An arginine near the end of a helix, just before a short loop, stood out in a site rich in basic residues and histidines. The site belonged to a DUF2218 domain-containing protein from an unclassified Acinetobacter, and the binder was an antibody Fv. All structures and outcomes here were computed by a model, and although plausible, none was checked by experiment.

Target sequence: MKTTTTIESSEALRIAKRLSNHWKHKFDVANTDDQYQIFMPKVTVELSIQPDQLHVSIVNKEEISLEELIRLENIVLDHINRMVQADYQVVWSRES

Starting antibody: VH: EVQLVESGGGLVQPGGSLRLSCAASGFTISDSPIHWVRQAPGKGLEWVAAISDDGEDTYYADSVKGRFTISADTSKNTAYLQMNSLRAEDTAVYYCSRDVLDFFEAVWGQGTLVTVSS VL: DIQMTQSPSSLSASVGDRVTITCRASQDGLGFAAWYQQKPGKAPKLLIYSYRTLQSGVPSRFSGSRSGTDFTLTISSLQPEDFATYYCQQSLYYPFTFGQGTKVEIK

The two are predicted to dock like this:
């Protein structure tokens, strides 16, 4: 199961680097030139970088409740906003 | 054990300067933003300054802009607050903190007292 | 700058009471607020970040919520150790700002 959103931003690389640096203290992280991954216990957060967009995926490793998934979506968005002091508003697309 | 330790406080005359240090142990200061927060005697908390994890961005409260400078030295695992043109209203206990965004353990120092008096 | 207007400035309550402290932001769209507890002579202690998430080791009687520009800290059943001053902090846009504080006194 996978939930995704796209953030229109020219700061996609800065967001991904800062977020990876923030979470590497607690989770394993990995990256290529254009993708960052944060390996959490129940999900992997994937950040794909384009010149004017940040594509964000939350990929489930195991079953989680909708309530728990919504909480994770909010946590990820809140942190993205904090990295660049923005107030992005997004709609998440959930695939079943 | 994760710690932040402030030092460099003391008595200084108006117009003087001090440099505060915030030494980190148990984590690397480039892991997260570092903040300075102050509290005047008998008063509330006031956010003073922040430096981004990569050191590229610095931010200041209006009350200290142009007088205070935050910096970090990753080789010494220490952040600094250079305070110039000090005023009586800068008298406070100064705390440094690693602000918690989600899963981090909150880390605050015990504070260092700065007294600005003739 | 975003101001955080905290109310009440003080309150008295009995052990077991439900206590609510409100912090109003001067600007819509804030996603981040933090709540701190401070006891006399001590450094502040983080209770809640991201307006709703308890810091590790904080008792479950503490909770946080948001409605529009209003952020709320609730203590569901006040305990004697909850005597303290509480501060909200806007923690999304620099410069960050604290509310004025709320002193909670036990009757």
């Amino acid at each position: 199961m996978k939930t995704t959103t796209t953030i229109e931003s020219s700061e996609a690389l800065r967001i991904a680097k800062r977020l990876s640096n923030h979470w590497k203290h607690k989770f394993d992280v990995a990256n290529t030139d254009d993708q960052y991954q944060i390996f959490m216990p129940k999900v992997t957060v994937e950040l794909s970088i384009q010149p004017d967009q940040l594509h964000v995926s939350i990929v489930n490793k195991e079953e989680i409740s909708l309530e728990e998934l919504i909480r994770l979506e909010n946590i990820v968005l809140d942190h993205i906003n904090r990295m660049v002091q923005a107030d992005y508003q997004v709609v998440w697309s959930r695939e079943s | 054990e994760v710690q932040l330790v402030e030092s460099g406080g003391g008595l200084v005359q108006p117009g003087g300067s001090l440099r505060l240090s915030c030494a980190a142990s148990g984590f690397t200061i480039s892991d997260s933003p570092i903040h300075w927060v102050r509290q005047a005697p008998g008063k509330g908390l006031e956010w003073v300054a922040a430096i981004s994890d990569d050191g590229e961005d610095t931010y200041y409260a209006d009350s200290v802009k142009g007088r205070f400078t935050i910096s970090a030295d990753t080789s010494k695992n220490t952040a600094y607050l250079q305070m110039n043109s000090l005023r009586a209203e800068d008298t406070a206990v100064y705390y440094c903190s690693r602000d918690v965004l989600d899963f981090f353990e909150a880390v605050w120092g015990q504070g260092t007292l700065v007294t600005v008096s003739s | 700058d975003i101001q955080m207007t905290q109310s009440p400035s003080s309150l008295s309550a009995s052990v077991g009471d439900r206590v609510t402290i409100t912090c109003r932001a001067s600007q819509d769209g804030l996603g981040f607020a933090a709540w701190y507890q401070q006891k006399p002579g001590k450094a502040p202690k983080l209770l809640i970040y991201s307006y709703r998430t308890l810091q590790s080791g904080v008792p479950s009687r503490f909770s946080g919520s948001r409605s529009g520009t209003d952020f709320t800290l609730t203590i569901s059943s006040l305990q004697p150790e909850d005597f303290a001053t509480y501060y909200c902090q806007q923690s999304l846009y620099y410069p960050f700002t604290f509310g004025q504080g709320t002193k909670v006194e036990i009757k």

Antibody residues are marked HC (heavy chain) or LC (light chain) and numbered sequentially along each chain; unmarked residues are the target's. Each mutant was compared with the parent, the best design up to that point.

The first mutant changed HC aspartate 53 to tryptophan in CDR-H2 and HC phenylalanine 103 to glutamate in CDR-H3. The starting antibody could not be placed reliably on the target, so neither residue had known partners. Predicted affinity fell. The mutant's position was just as uncertain, leaving no contacts to explain the drop.

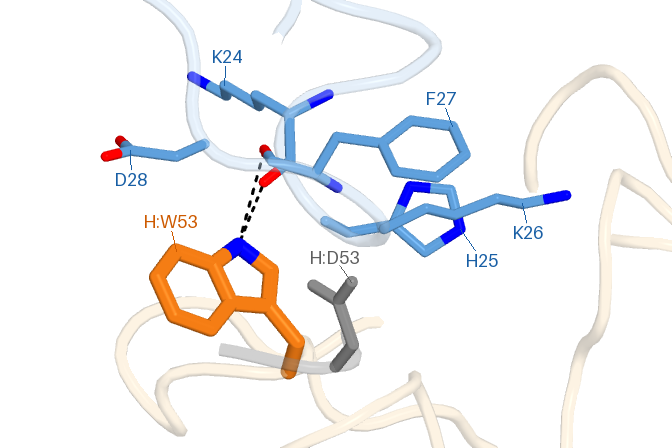
HC aspartate 53 to tryptophan, overlaid near Lys24 to Asp28, with the old side chain gray, the new one orange and target residues blue. Here and below, any dashes link polar atoms that lie close in one sampled model; only those that persist from model to model count as bonds in the text.

Two CDR-H3 neighbours, also without known partners, were changed next: HC leucine 101 to glutamine and HC aspartate 102 to leucine. This mutant was a poorer predicted binder. It found no dependable pose either, and was dropped.

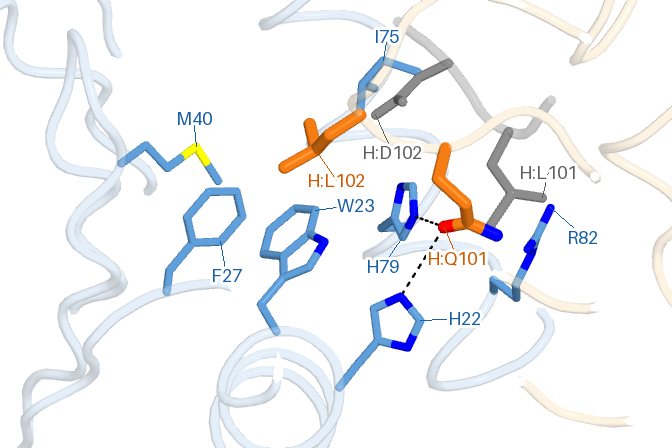
HC leucine 101 to glutamine and HC aspartate 102 to leucine, overlaid near His22, Trp23, His79 and Arg82.

In CDR-L3, LC leucine 92 to isoleucine was paired with LC phenylalanine 96 to tyrosine, again with no established contacts. The modelled interaction got weaker. These conservative mutations left the binding mode unresolved.

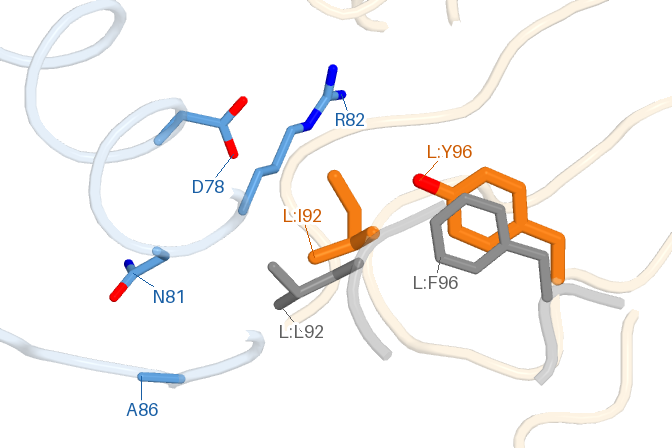
LC leucine 92 to isoleucine and LC phenylalanine 96 to tyrosine near Asp78, Asn81, Arg82 and Ala86.

HC arginine 98 to tryptophan and HC phenylalanine 104 to proline altered both ends of the still unplaced CDR-H3. The result was inferior by the score. No trustworthy complex emerged to show why, and the starting antibody remained the parent.

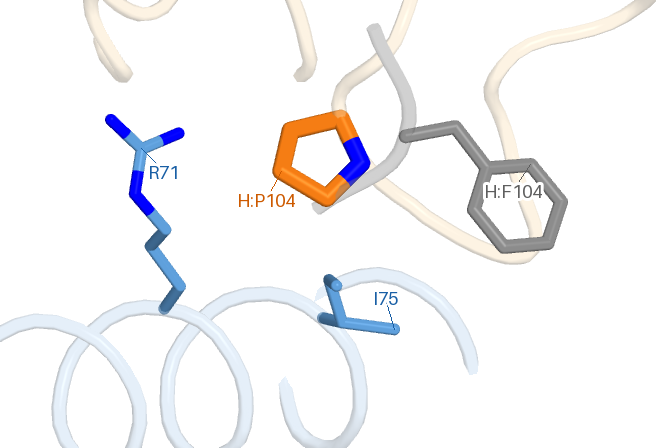
HC phenylalanine 104 to proline, overlaid near Arg71 and Ile75.

HC phenylalanine 104 to glycine came with LC tyrosine 93 to leucine in CDR-L3; neither ring had an assignable partner. Predicted affinity rose sharply, and this mutant became the parent. The antibody now settled on the target, although HC Gly104 made no lasting contact and LC Leu93 only brushed Gln85 and Ala86. Removing one or both rings may have let the surrounding loops fit, but the two effects could not be separated.

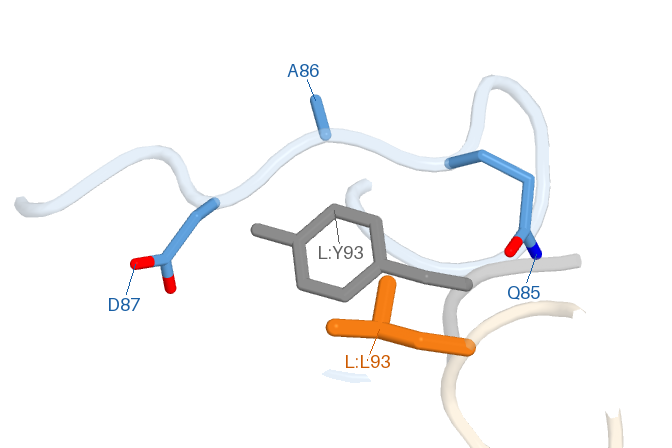
LC tyrosine 93 to leucine beside Gln85, Ala86 and Asp87.

The next mutant combined HC aspartate 54 to glutamate, HC phenylalanine 103 to leucine and LC leucine 93 to serine. HC Asp54 had formed a salt bridge with Arg18, HC Phe103 had lain against His22, Trp23, His25 and Lys26, and LC Leu93 had grazed the target's loop. Predicted binding was much weaker. The pose became unreliable, perhaps because three parts of the interface were disturbed at once.

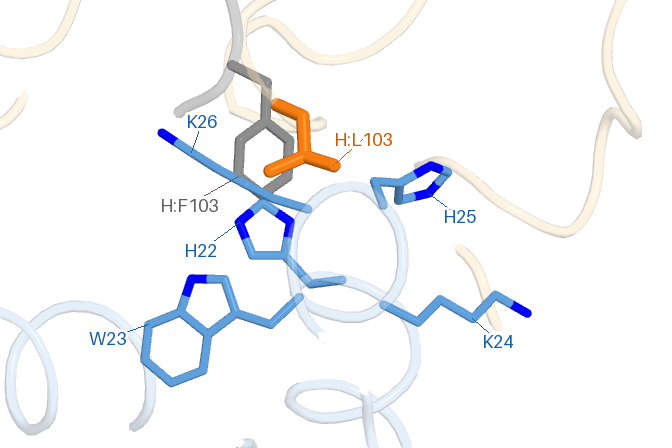
HC phenylalanine 103 to leucine, overlaid beside His22 to Lys26.

HC aspartate 99 to tyrosine was tried alone, at a CDR-H3 position that had made a salt bridge with Arg82. It gave a far poorer predicted binder. The tyrosine hydrogen-bonded to Arg82 and leaned on it, but the antibody shifted. HC Phe103 reached Met40 and Leu72, while HC Asp31 lost its salt bridge to Lys24 and traded a backbone bond to His25 for one to His22. A compact acid probably suited Arg82 because it matched the charge without displacing the other loops.

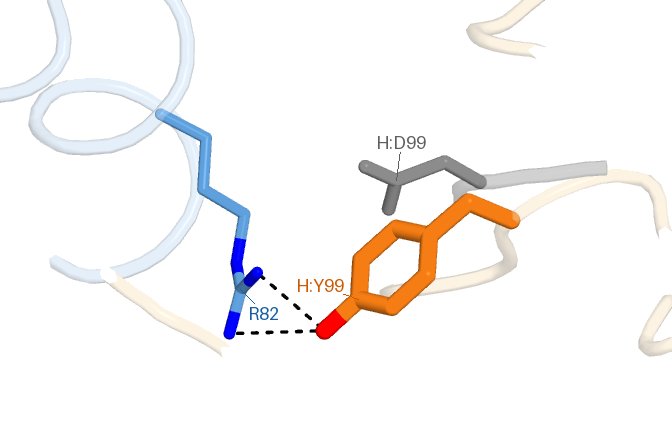
HC aspartate 99 to tyrosine, overlaid beside Arg82.

LC leucine 92 to arginine and LC leucine 93 to arginine replaced two light contacts, the first with Asp78, Arg82 and Gln85, the second with Gln85 and Ala86. The modelled interaction got stronger, and both mutations were carried forward. Each arginine formed a salt bridge with Asp87. LC Arg92 also rested on Asn81, made a backbone hydrogen bond with Gln85 and bonded to the backbone of Ala86. Long, positive side chains apparently suited this polar loop, whose acid the leucines could not pair with.

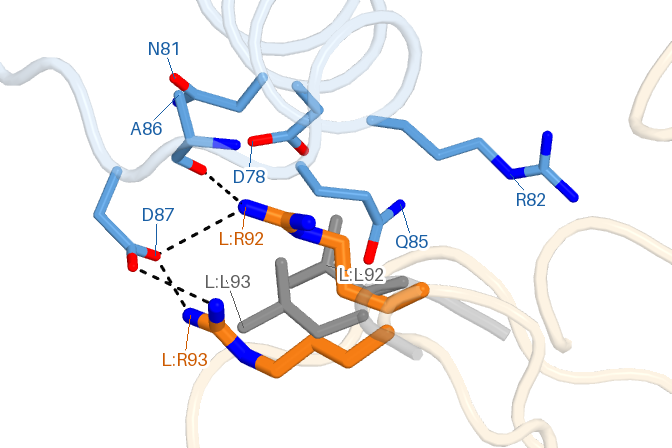
LC leucine 92 to arginine and LC leucine 93 to arginine near Asn81, Gln85, Ala86 and Asp87.

In CDR-H2, HC serine 52 to threonine enlarged a residue that had only skimmed Arg18. Predicted affinity rose, and the threonine entered the parent. It packed against Arg18, probably because its extra methyl group filled a small gap beside that long side chain.

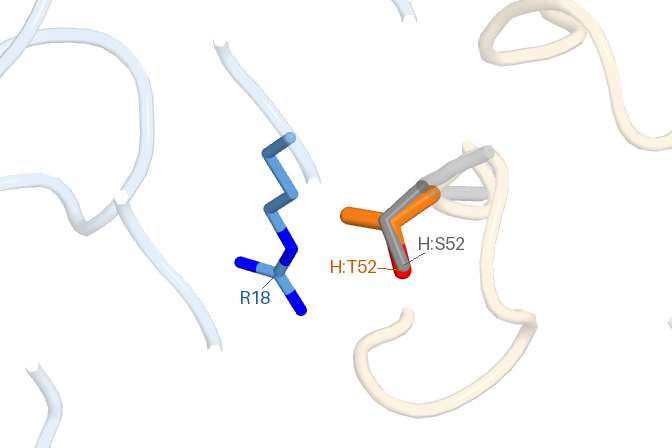
HC serine 52 to threonine beside Arg18.

HC aspartate 53 to tyrosine, HC aspartate 102 to glycine and LC arginine 92 to tyrosine followed together. HC Asp53 had hydrogen-bonded to Asn21, HC Asp102 to His22 and His79, and LC Arg92 had engaged Asn81 and the loop through Asp87. The mutant was greatly inferior by the score. It could no longer be placed with confidence, plausibly because polar anchors were removed from three CDRs.

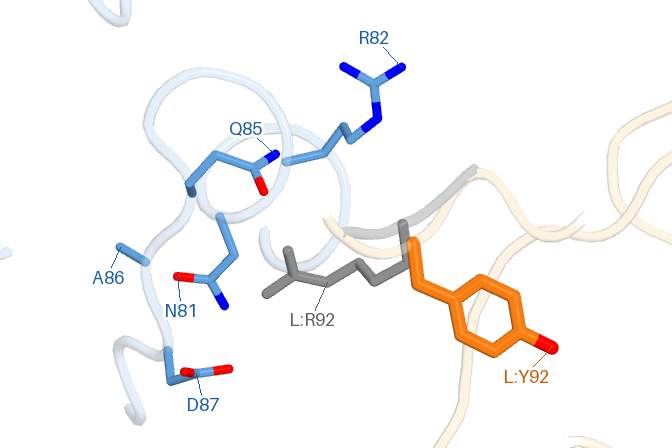
LC arginine 92 to tyrosine, overlaid beside Asn81, Arg82 and Gln85 to Asp87.

LC arginine 93 to phenylalanine and LC phenylalanine 96 to valine replaced, respectively, a salt-bridge partner of Asp87 and a ring lying on Arg82. Predicted affinity fell steeply. LC Phe93 hardly reached Gln85, and LC Val96 held no stable contact. LC Phe32 also left His79 and Arg82 for Ile75, and HC Phe103 came off His25. LC Arg92 gained a salt bridge with Asp78, but that apparently could not offset the lost charge pair and the lost aromatic cover on Arg82.

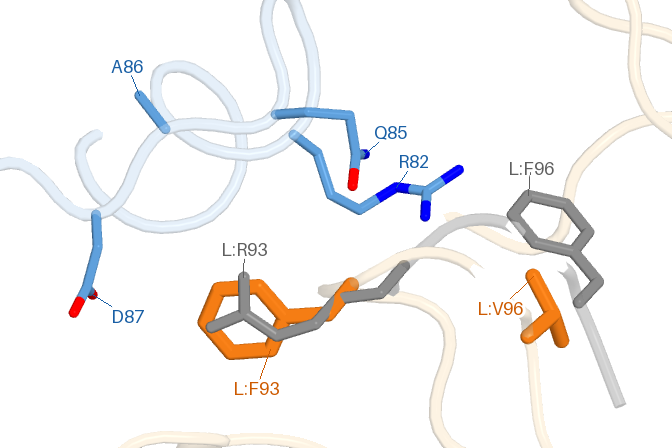
LC arginine 93 to phenylalanine and LC phenylalanine 96 to valine near Arg82 and Gln85 to Asp87.

HC serine 32 to tyrosine, in CDR-H1, changed a residue in faint contact with Asn21 and His25. Predicted binding was essentially unchanged, so the serine stayed. The tyrosine both packed against His25 and hydrogen-bonded to it, and the contacts did not explain why this brought no gain.

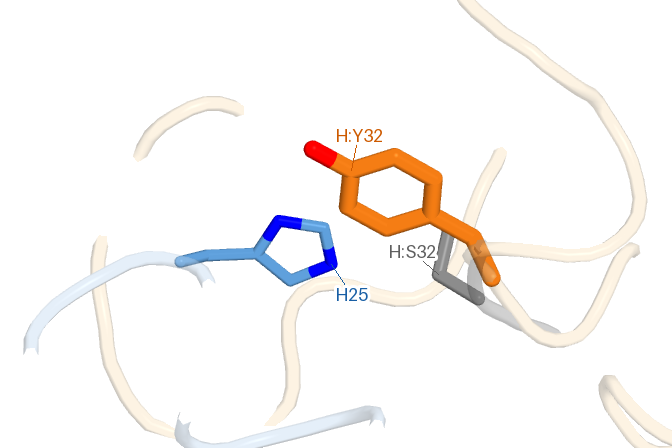
HC serine 32 to tyrosine beside His25.

HC aspartate 53 to tryptophan returned, this time with HC aspartate 57 to valine. These acids had supplied a hydrogen bond to Asn21 and a salt bridge with Arg18, respectively. The modelled interaction got much weaker. No reliable pose remained, suggesting that hydrophobic side chains were a poor match for this polar, positively charged helix face.

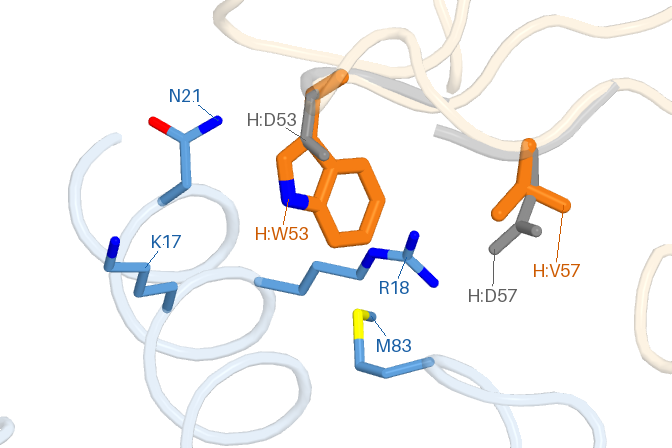
HC aspartate 53 to tryptophan and HC aspartate 57 to valine, overlaid near Lys17, Arg18, Asn21 and Met83.

HC aspartate 102 to asparagine was combined with LC phenylalanine 96 to glycine. The acid had bonded to His22 and His79, and the ring had covered Arg82. This was a much poorer predicted binder. HC Asn102 kept His79 but lost His22, while LC Gly96 made no steady contact. HC Leu101 left His22, HC Phe103 moved off His25 and onto Phe27, and LC Arg92 lost its bond to Gln85 while picking up Asp78. Both mutants that shrank LC Phe96 had now fared badly, pointing to the ring's importance, although neither isolated it.

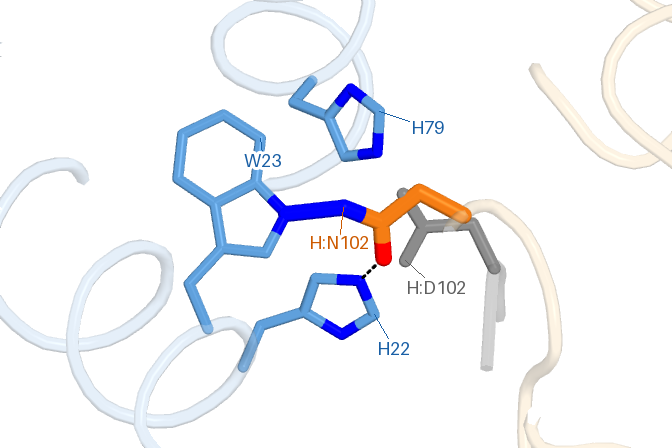
HC aspartate 102 to asparagine among His22, Trp23 and His79.

Another mutant carried HC serine 32 to asparagine, HC leucine 101 to isoleucine and LC arginine 92 to valine. The serine had brushed Asn21 and His25, the leucine had packed against His22 and Arg82, and the arginine had held Asn81 and the target's loop. Predicted binding was far weaker. HC Asn32 bonded to His25, HC Ile101 kept only Arg82, and LC Val92 merely grazed Arg82 and Gln85. HC Asp102 gained a bond to Trp23 and LC Arg93 one to Ala86, but losing the many interactions of LC Arg92 was probably the greater effect.

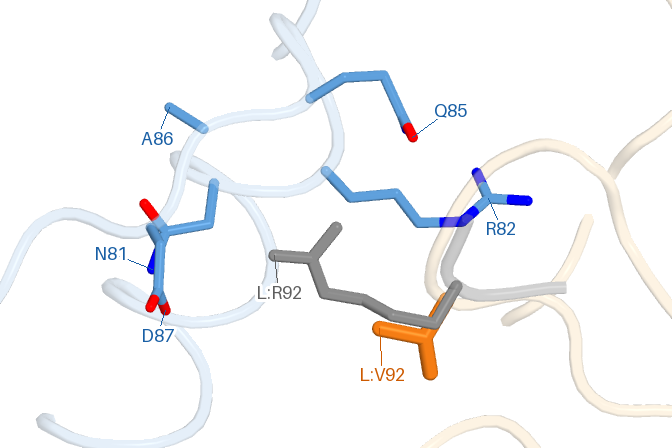
LC arginine 92 to valine near Asn81, Arg82 and Gln85 to Asp87.

HC leucine 101 to glutamate and HC phenylalanine 103 to leucine were joined by LC leucine 30 to aspartate in CDR-L1. HC Leu101 had touched His22 and Arg82, HC Phe103 had lain against His22, Trp23, His25 and Lys26, and LC Leu30 had no regular partner. The mutant was superior by the score and became the parent. Its contacts did not account for this: HC Glu101 packed on Arg82 without a salt bridge, HC Leu103 scarcely met His25, LC Asp30 sat against the like-charged Asp78, and HC Asp102 lost His79. Extra negative charge may have complemented the largely basic site, but no single mutation could be credited.

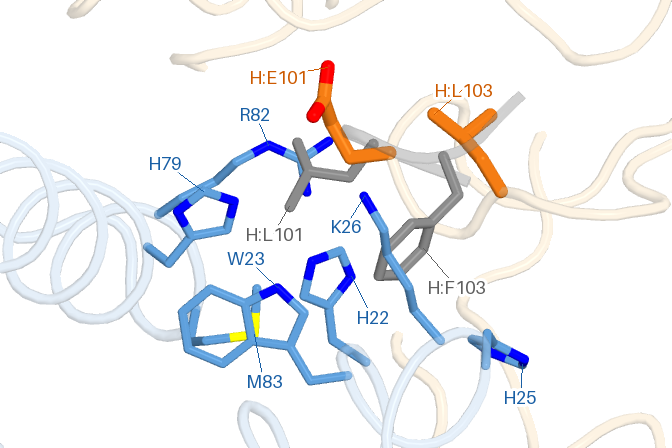
HC leucine 101 to glutamate and HC phenylalanine 103 to leucine near His22, His25, His79 and Arg82.

In CDR-H2, HC aspartate 53 to glutamate, HC aspartate 54 to arginine and HC glutamate 56 to aspartate changed the partners of Asn21, Arg18 and Arg14, respectively. Predicted affinity fell. HC Glu53 formed salt bridges with Arg14 and Arg18, and HC Arg54 paired with Glu11 but lay close to the like-charged Arg14. The shorter HC Asp56 lost steady contact. HC Asp57 also released Arg18, and CDR-H1 lost backbone bonds to Asn21 and His25, so the new charge pairs seemed to cost more than they supplied.

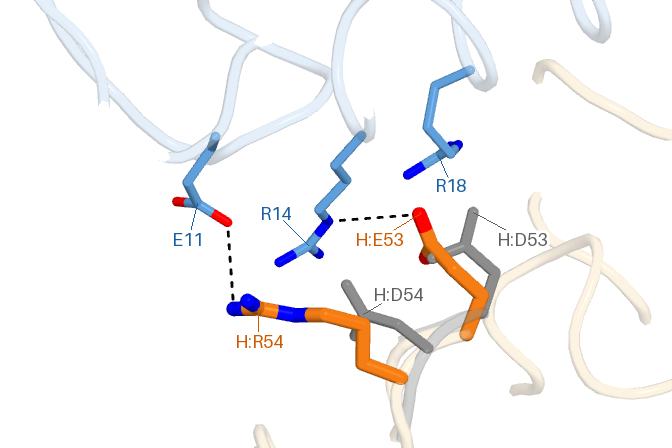
HC aspartate 53 to glutamate and HC aspartate 54 to arginine, overlaid near Glu11, Arg14 and Arg18.

That left the parent as the best design overall, a far better predicted binder than the start, with a confidently modelled interface. It carried HC Thr52, HC Glu101, HC Leu103, HC Gly104, LC Asp30, LC Arg92 and LC Arg93.

Final antibody: VH: EVQLVESGGGLVQPGGSLRLSCAASGFTISDSPIHWVRQAPGKGLEWVAAITDDGEDTYYADSVKGRFTISADTSKNTAYLQMNSLRAEDTAVYYCSRDVEDLGEAVWGQGTLVTVSS VL: DIQMTQSPSSLSASVGDRVTITCRASQDGDGFAAWYQQKPGKAPKLLIYSYRTLQSGVPSRFSGSRSGTDFTLTISSLQPEDFATYYCQQSRRYPFTFGQGTKVEIK

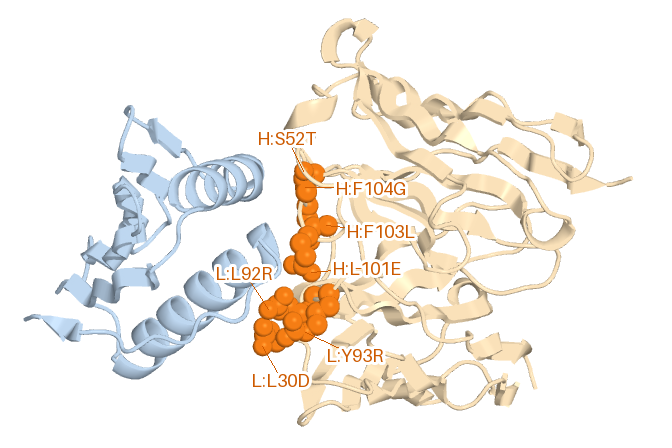
The final complex, with the target pale blue, the antibody pale orange and side chains that differ from the start as orange spheres.

The predictions favored acids against the basic helix face: HC Glu56 at Arg14, HC Asp54 and HC Asp57 at Arg18, and HC Asp31 at Lys24. Small side chains completed that patch, with HC Thr52 packing on Arg18 and HC Asp53 and HC Asp102 bonding to Asn21 and His22. Arg82 was best served by the short acid HC Asp99 and by aromatic cover from LC Phe32 and probably LC Phe96. The loop from Gln85 to Asp87 called for the opposite charge, supplied by LC Arg92 and LC Arg93. Glycine at HC 104 accompanied every confident pose, although it was never tested alone.

The predictions disfavored tyrosine at HC 99, and combinations that put hydrophobic or positive residues in place of the CDR-H2 acids, shrank LC Phe96 or removed either CDR-L3 arginine. Added contact with His25 earned nothing by itself, and new salt bridges did not pay when established contacts were lost with them.